# A nanobody against an isochorismatase family protein

A phenylalanine flanked by prolines marks one loop of the target, an isochorismatase family protein from Actinomycetota. Nearby lie a helix and a short strand.

Target: MTAGDPDDPRFPLGRGERTALVVVDMLNDYDHPDAEPLRRNAEDVVPAIARLRGVAREQDVPVIHVNDNHGLWSADRQALVDMARRGAPDHLIDPVVPDDDAPFVVKARHSIFYGSPLEYLLEREGIGRLVLTGQVTEQCILYSALDAYIRHFAVVVPRDAVAHIDDGLADAALRMMESNMRAQVTTAEDVELRPEG

Starting nanobody: QVQLQESGGGLVQAGGSLRLSCAASGTTLSDAGSGWYRQAPGKEREFVATITWRGSTYYADSVKGRFTISRDNAKNTVYLQMNSLKPEDTAVYYCAVLTLDLSGVVQLLLYWGQGTQVTVSS

Backbone model:
């Protein structure tokens, strides 16, 4: 819940029992100073996310895409897809383009919760457990895991479905998520998207 | 267009009861979060009660045990039952409705009613 927002009516929310697969910031043109190590690490992460999306589809697990607006304050889904395709190879983008019926949330800052309608969507859909995938491990993923933990969501991070820039910071971030935020750090192969059936 | 019409306000003696209603058109309250807020003269609008998409209810500490929020989906109306009223409850009461639009980028849309005056005399 974002403090200080004058249009936020302080709408308290409950937590549900369902799991969502959350895909963070995968529409990216990789046009920034730290792009090369991120793009290289994304090579294995994109296929892992695609496989998890397939499993989610088969098991009726909601997939929610949350993406930075990249300075496009009025951007819609297609504008962000077009931006990513101009700057990145098709094999890094096509497997993570949102399905037409998947919820698509835009954020302006690091956390998926900050200034976004995500928490309201999660309550409406009865979600209480988040499988966080995407990028960047030591940035948006870490900050979102903290915000989810504070809001009493269970957090799961498949370490091979998150992409990083800096190896050392990513290792530290995963350890902090596990020890300080009670996240389950696992793999895309081992994660249970429907542990309650 | 979404419209919210409050009713049920008025003048009541301390210790009395009122029931506020908020009838919605242009949206379906079973697919929305709803709430009541109030604003006393010279003060900021403050939270009173909400009922979430999934039916959970929440109350400000100052009204717990005295006020009850409920929703009638068949009538597309949210209610605030106010019992044991105190002069401090005097305010304009506003209905608020939160909807989610998923047709593009997910948007949270907030709608307010025009308000109904509640006056509790001592």
């Amino acid at each position: 819940m974002t403090a200080g927002d004058p249009d936020d009516p302080r709408f308290p929310l409950g937590r549900g029992e369902r799991t969502a697969l959350v895909v963070v910031d995968m529409l990216n043109d990789y046009d920034h100073p730290d792009a090369e190590p991120l793009r290289r690490n994304a090579e294995d992460v994109v296929p892992a996310i695609a496989r998890l999306r397939g499993v989610a589809r088969e098991q009726d697990v909601p997939v929610i895409h949350v993406n930075d607006n990249h300075g496009l304050w009025s951007a819609d889904r297609q504008a962000l897809v077009d931006m990513a395709r101009r700057g990145a190879p098709d094999h890094l983008i096509d497997p993570v383009v949102p399905d037409d019926d998947a919820p698509f949330v835009v954020k302006a800052r690091h956390s998926i919760f900050y200034g976004s309608p995500l928490e309201y969507l999660l309550e409406r859909e009865g979600i209480g457990r988040l499988v966080l995938t995407g990028q960047v491990t030591e940035q948006c993923i870490l900050y979102s895991a903290l915000d989810a933990y504070i809001r009493h969501f269970a957090v799961v991070v498949p370490r091979d479905a998150v992409a990083h820039i800096d190896d050392g910071l990513a290792d530290a971030a995963l350890r902090m998520m596990e020890s300080n935020m009670r996240a389950q750090v696992t793999t895309a192969e081992d994660v249970e998207l429907r542990p309650e059936g | 267009q979404v419209q919210l019409q409050e009713s049920g306000g008025g003048l009541v003696q301390a210790g009395g009861s009122l029931r506020l209603s908020c009838a919605a058109s242009g949206t379906t309250l079973s697919d929305a979060g709803s709430g009541w807020y109030r604003q006393a003269p010279g003060k900021e609008r403050e939270f009173v009660a909400t009922i979430t998409w999934r039916g959970s209810t929440y109350y400000a500490d100052s009204v717990k045990g005295r006020f009850t929020i409920s929703r009638d989906n068949a009538k597309n109306t949210v209610y605030l039952q106010m019992n044991s009223l105190k002069p401090e409850d005097t305010a304009v009461y506003y209905c608020a409705v939160l909807t989610l639009d998923l047709s593009g980028v997910v948007q949270l849309l907030l709608y307010w009613g025009q308000g109904t005056q509640v006056t509790v005399s001592s």

All structures here are predicted, and every change in binding is calculated from them rather than measured. Numbering runs sequentially along each chain, not by an antibody scheme. Substitutions are always in the binder, and each variant is built from and compared with the incumbent, the best design so far.

## Around the target's Phe11

Q: What comes of changing threonine 50 to valine, tyrosine 58 to threonine and leucine 98 to valine?

A: A large predicted loss. Thr50 and Leu98 rested against the target's Phe11, while Tyr58 covered its Pro12 and Leu13 and hydrogen-bonded to its Gly14 backbone. No replacement keeps a stable contact, and those at 58 and 98 may simply be too short.

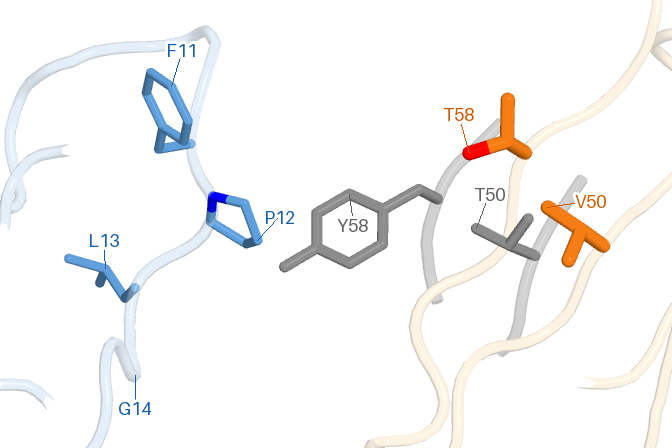
Tyrosine 58 to threonine and threonine 50 to valine beside target Phe11 to Gly14, with old side chains gray, new ones orange and target residues blue. In every panel, a dashed line is a polar contact in that particular model; the text counts only contacts that most of the models share.

Q: What about threonine 52 to glutamate, leucine 98 to valine and leucine 100 to isoleucine?

A: This variant is predicted to bind far worse and has no reliable placement. Thr52 hydrogen-bonded to the target's Glu123, which another glutamate might repel. Leu100, against the target's Tyr120, Leu121 and Arg124, changes too, so the blame is unresolved.

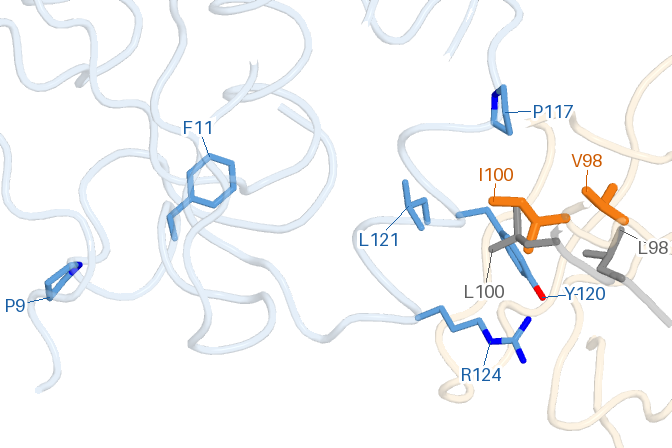
Leucine 100 to isoleucine and leucine 98 to valine near target Phe11, Tyr120, Leu121 and Arg124.

Q: How do arginine 54 to aspartate and leucine 98 to glutamine fare?

A: A much weaker binder is expected, its position uncertain. Aspartate reverses a charge that lay against the target's Glu123, and glutamine brings a polar group between its Phe11 and Tyr120. Either could be costly.

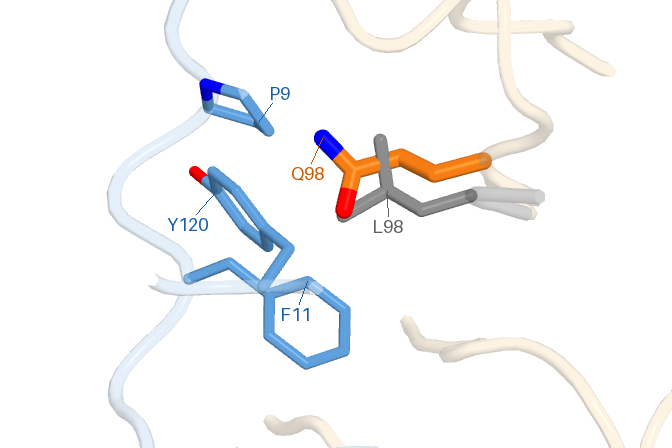
Leucine 98 to glutamine, overlaid on the incumbent's pose, near target Phe11 and Tyr120.

## The strand and the helix

Q: What follows from isoleucine 51 to methionine, valine 105 to phenylalanine and leucine 108 to tyrosine?

A: The predicted loss is large, with no dependable binding geometry. Ile51 only grazed the target, but the binder's Val105 sat against target Asp76, Phe104 and Val106, and Leu108 against target Tyr120. Aromatic rings may crowd these spots.

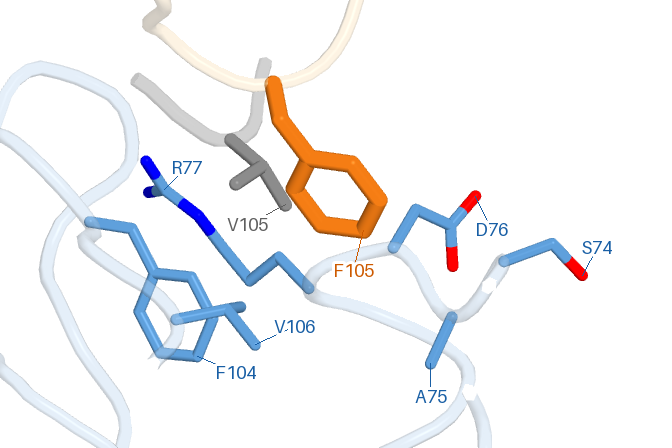
Valine 105 to phenylalanine, overlaid on the incumbent's pose, beside target Asp76, Phe104 and Val106.

Q: And glycine 33 to alanine, serine 34 to asparagine and arginine 54 to lysine?

A: The variant is predicted to bind worse. Lys54 still meets the target's Glu123 but loses arginine's contacts with Arg124 and Gly126. The enlarged CDR1 residues find no lasting partner, and the binder's Thr52 and Trp53 lose target Phe11.

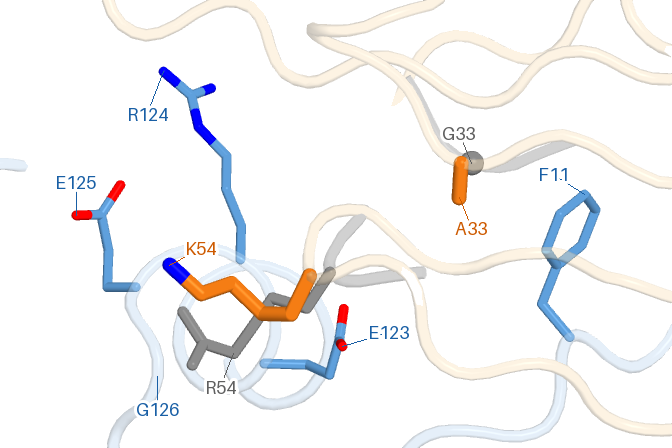
Arginine 54 to lysine and glycine 33 to alanine near target Phe11, Glu123, Arg124 and Gly126.

Q: What happens with glycine 33 to isoleucine and tryptophan 53 to phenylalanine?

A: Binding is predicted to be much worse. Ile33 gains packing and a backbone hydrogen bond with the target's Tyr120, but the nanobody shifts. Position 53 loses its backbone bond to target Glu123, and framework Tyr37 and Phe47 leave target Pro9 and Pro12.

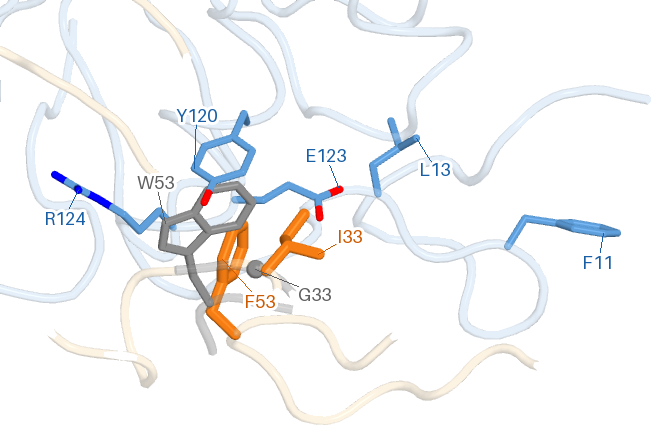
Tryptophan 53 to phenylalanine and glycine 33 to isoleucine near target Phe11, Tyr120 and Glu123.

Q: What if tryptophan 53 to phenylalanine comes with leucine 98 to isoleucine?

A: A predicted gain, and this variant becomes the incumbent. Phe53 gives up the target's Phe11 but keeps Tyr120, Arg124 and the backbone bond to Glu123. Ile98 touches the same target rings as leucine, so contacts alone do not explain the gain. Since Phe53 is tolerated here, Ile33 is the likelier cause of the previous loss.

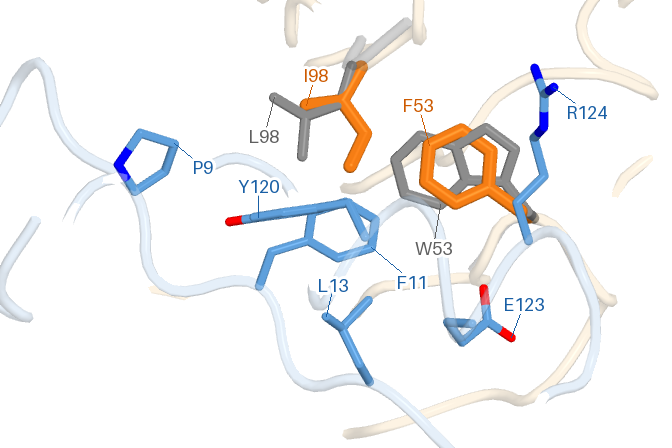
Tryptophan 53 to phenylalanine and leucine 98 to isoleucine among target Phe11, Tyr120, Glu123 and Arg124.

## The proline-rich loop and its neighbors

Q: How do glycine 104 to phenylalanine and leucine 110 to tyrosine compare?

A: They give a large predicted loss and no trustworthy complex. The binder's Gly104 only brushed the target's Phe104, and Leu110 leaned on its Pro9. Replacing glycine may restrict CDR3's shape, or tyrosine may fit poorly.

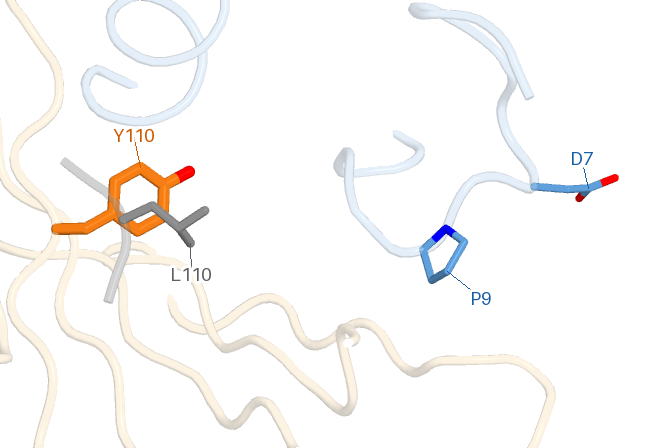
Leucine 110 to tyrosine beside target Asp7 and Pro9.

Q: What of glycine 33 to arginine with tyrosine 58 to aspartate?

A: This is expected to be a far weaker binder, and its placement is unsettled. Aspartate removes the ring covering the target's Pro12 and Leu13, while arginine adds bulk and charge near its Phe11. Neither seems suited to this nonpolar patch.

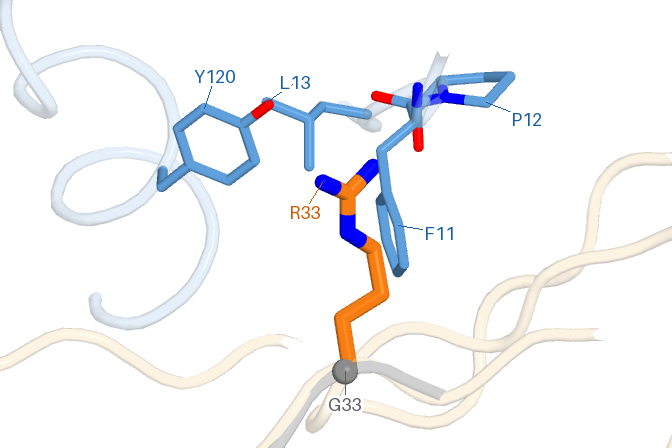
Glycine 33 to arginine, overlaid on the incumbent's pose, near target Phe11, Leu13 and Tyr120.

Q: What results from leucine 100 to phenylalanine, leucine 102 to isoleucine and leucine 110 to arginine?

A: The prediction is for much worse binding, without a clear docking position. The first two leucines shared the target's Leu121, and the third met its Pro9. Altered shapes at the helix or a charge against the proline could be responsible.

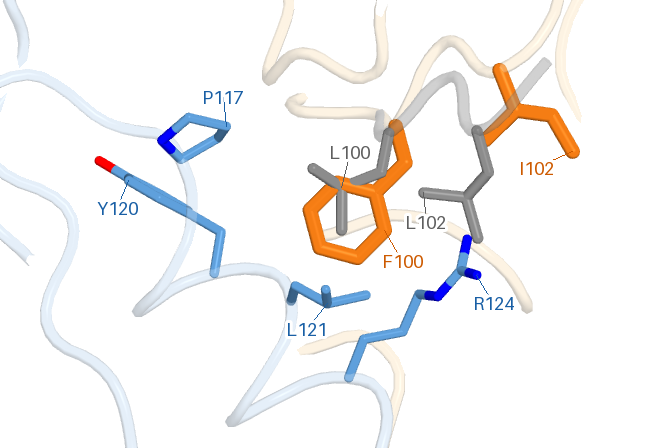
Leucine 100 to phenylalanine and leucine 102 to isoleucine, overlaid on the incumbent's pose, near target Tyr120, Leu121 and Arg124.

Q: And glycine 33 to lysine, threonine 52 to isoleucine and isoleucine 98 to proline?

A: A large loss is predicted, with no reliable arrangement. Ile52 lacks a hydroxyl for bonding to the target's Glu123. Lys33 may crowd its Phe11, and Pro98 may distort the base of CDR3.

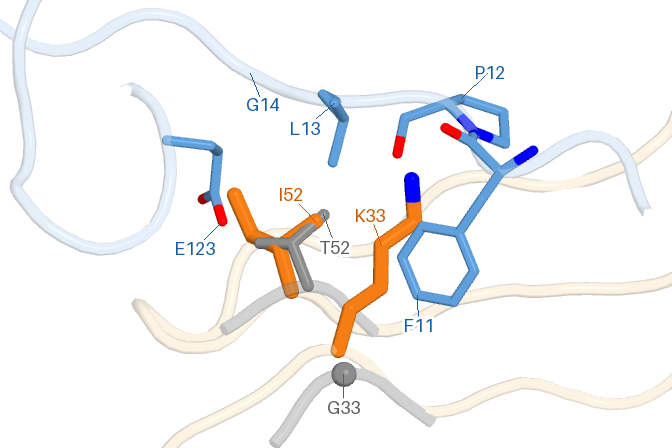
Threonine 52 to isoleucine and glycine 33 to lysine, overlaid on the incumbent's pose, near target Phe11, Leu13 and Glu123.

Q: What do tyrosine 58 to tryptophan and leucine 108 to valine do?

A: The variant is expected to be a weaker binder. Trp58 retains the target's Pro12 but loses Leu13 and the hydrogen bonds to that loop's backbone. Val108 adds target Pro117 to Tyr120, yet the binder's Tyr37, Leu110 and Trp112 all release target Pro9. The larger ring may unseat the loop.

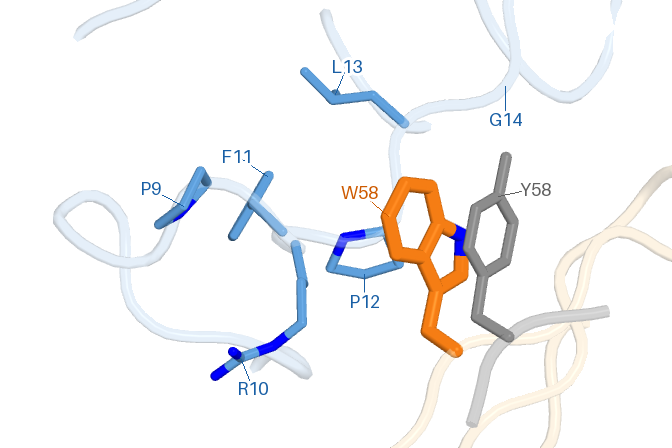
Tyrosine 58 to tryptophan beside target Pro9 to Gly14.

## From the strand to the aromatic patch

Q: How do glycine 104 to serine, valine 106 to leucine and leucine 110 to histidine fare?

A: Far worse binding is predicted, and the geometry is uncertain. The binder's Val106 paired backbone to backbone with the target's Phe104 and nestled against its Pro103, Val105 and Pro117. Leucine may upset that fit, though the lost glycine or the polar histidine near target Pro9 could also matter.

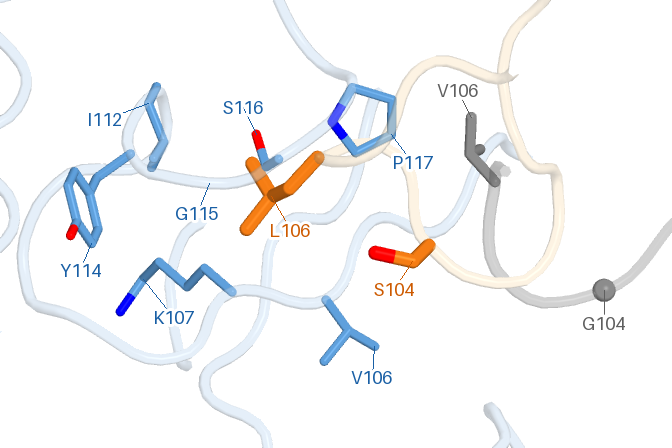
Valine 106 to leucine and glycine 104 to serine, overlaid on the incumbent's pose, near target Val106 and Pro117.

Q: What comes of tyrosine 58 to phenylalanine, isoleucine 98 to phenylalanine and valine 105 to isoleucine?

A: This variant is predicted to bind better and takes over as incumbent. Phe58 covers the target's Pro12 to Gly14 without tyrosine's hydrogen bonds. Phe98 adds target Leu13 to Phe11 and Tyr120, and Ile105 keeps valine's partners. The binder's Tyr37 and Ala96 now reach target Phe11, although Leu102 loses target Leu121. Fuller nonpolar packing plausibly helps, but no single substitution can be credited.

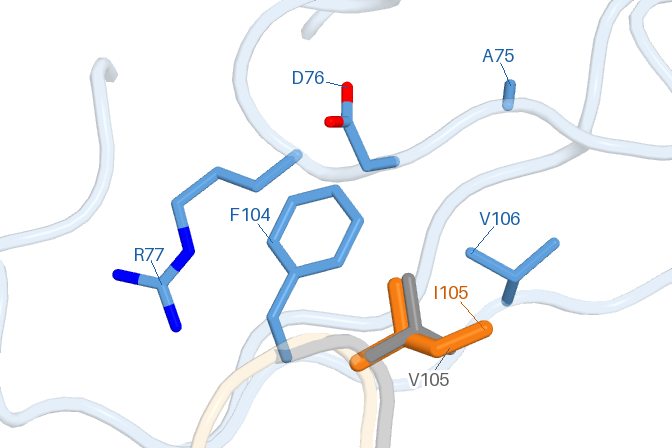
Valine 105 to isoleucine beside target Asp76, Phe104 and Val106.

Q: What about phenylalanine 53 to tryptophan with phenylalanine 98 to alanine?

A: The result is a large predicted loss, and the nanobody moves. Ala98 loses the target's Phe11 and Leu13 and scarcely reaches Tyr120, while Trp53 keeps only Arg124. Framework contacts with target Pro9, Arg10 and Pro12 break. Trp53 sat well in the starting design, so the gap left by alanine is the likelier cause.

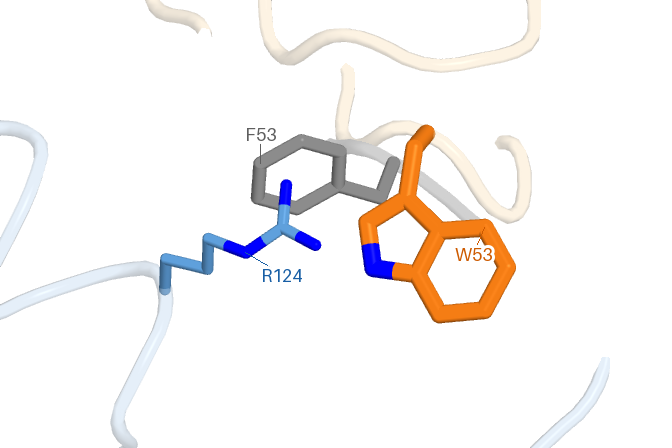
Phenylalanine 53 to tryptophan near target Arg124, with the incumbent overlaid on the new pose.

## What this target wants

The best design carries Phe53, Phe58, Phe98 and Ile105. It is predicted to bind far better than the start, with a confidently modelled interface.

Final nanobody: QVQLQESGGGLVQAGGSLRLSCAASGTTLSDAGSGWYRQAPGKEREFVATITFRGSTFYADSVKGRFTISRDNAKNTVYLQMNSLKPEDTAVYYCAVFTLDLSGIVQLLLYWGQGTQVTVSS

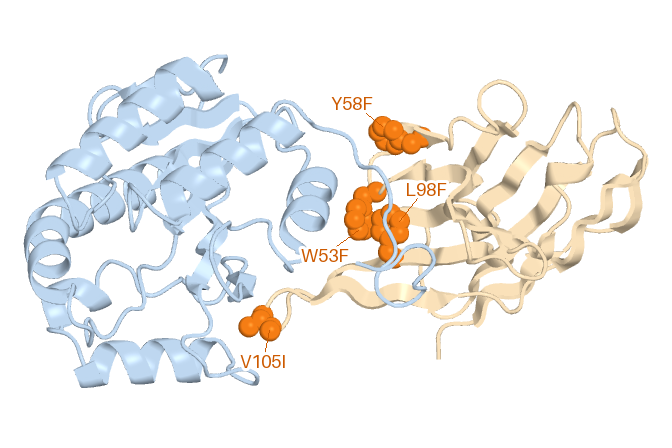
The final complex, with the target pale blue, the binder pale orange and side chains that differ from the start as orange spheres.

The predictions favor a substantial hydrophobic side chain at binder position 98, bridging the target's Phe11 and Tyr120, and phenyl rings at 53 and 58. Framework Tyr37, Phe47 and Trp112 help hold the target's proline-rich loop, while Thr52 and Arg54 offer a hydroxyl and a positive charge to its Glu123. In CDR3, they favor leucines at 100, 108 and 110, with Ile105 and Val106 along the target's strand.

They disfavor replacing the binder's Gly33 or Gly104, acidic residues at 52, 54 or 58, tryptophan at 58, and small or polar residues at 98. Every variant combines substitutions, so these preferences for individual positions remain inferences.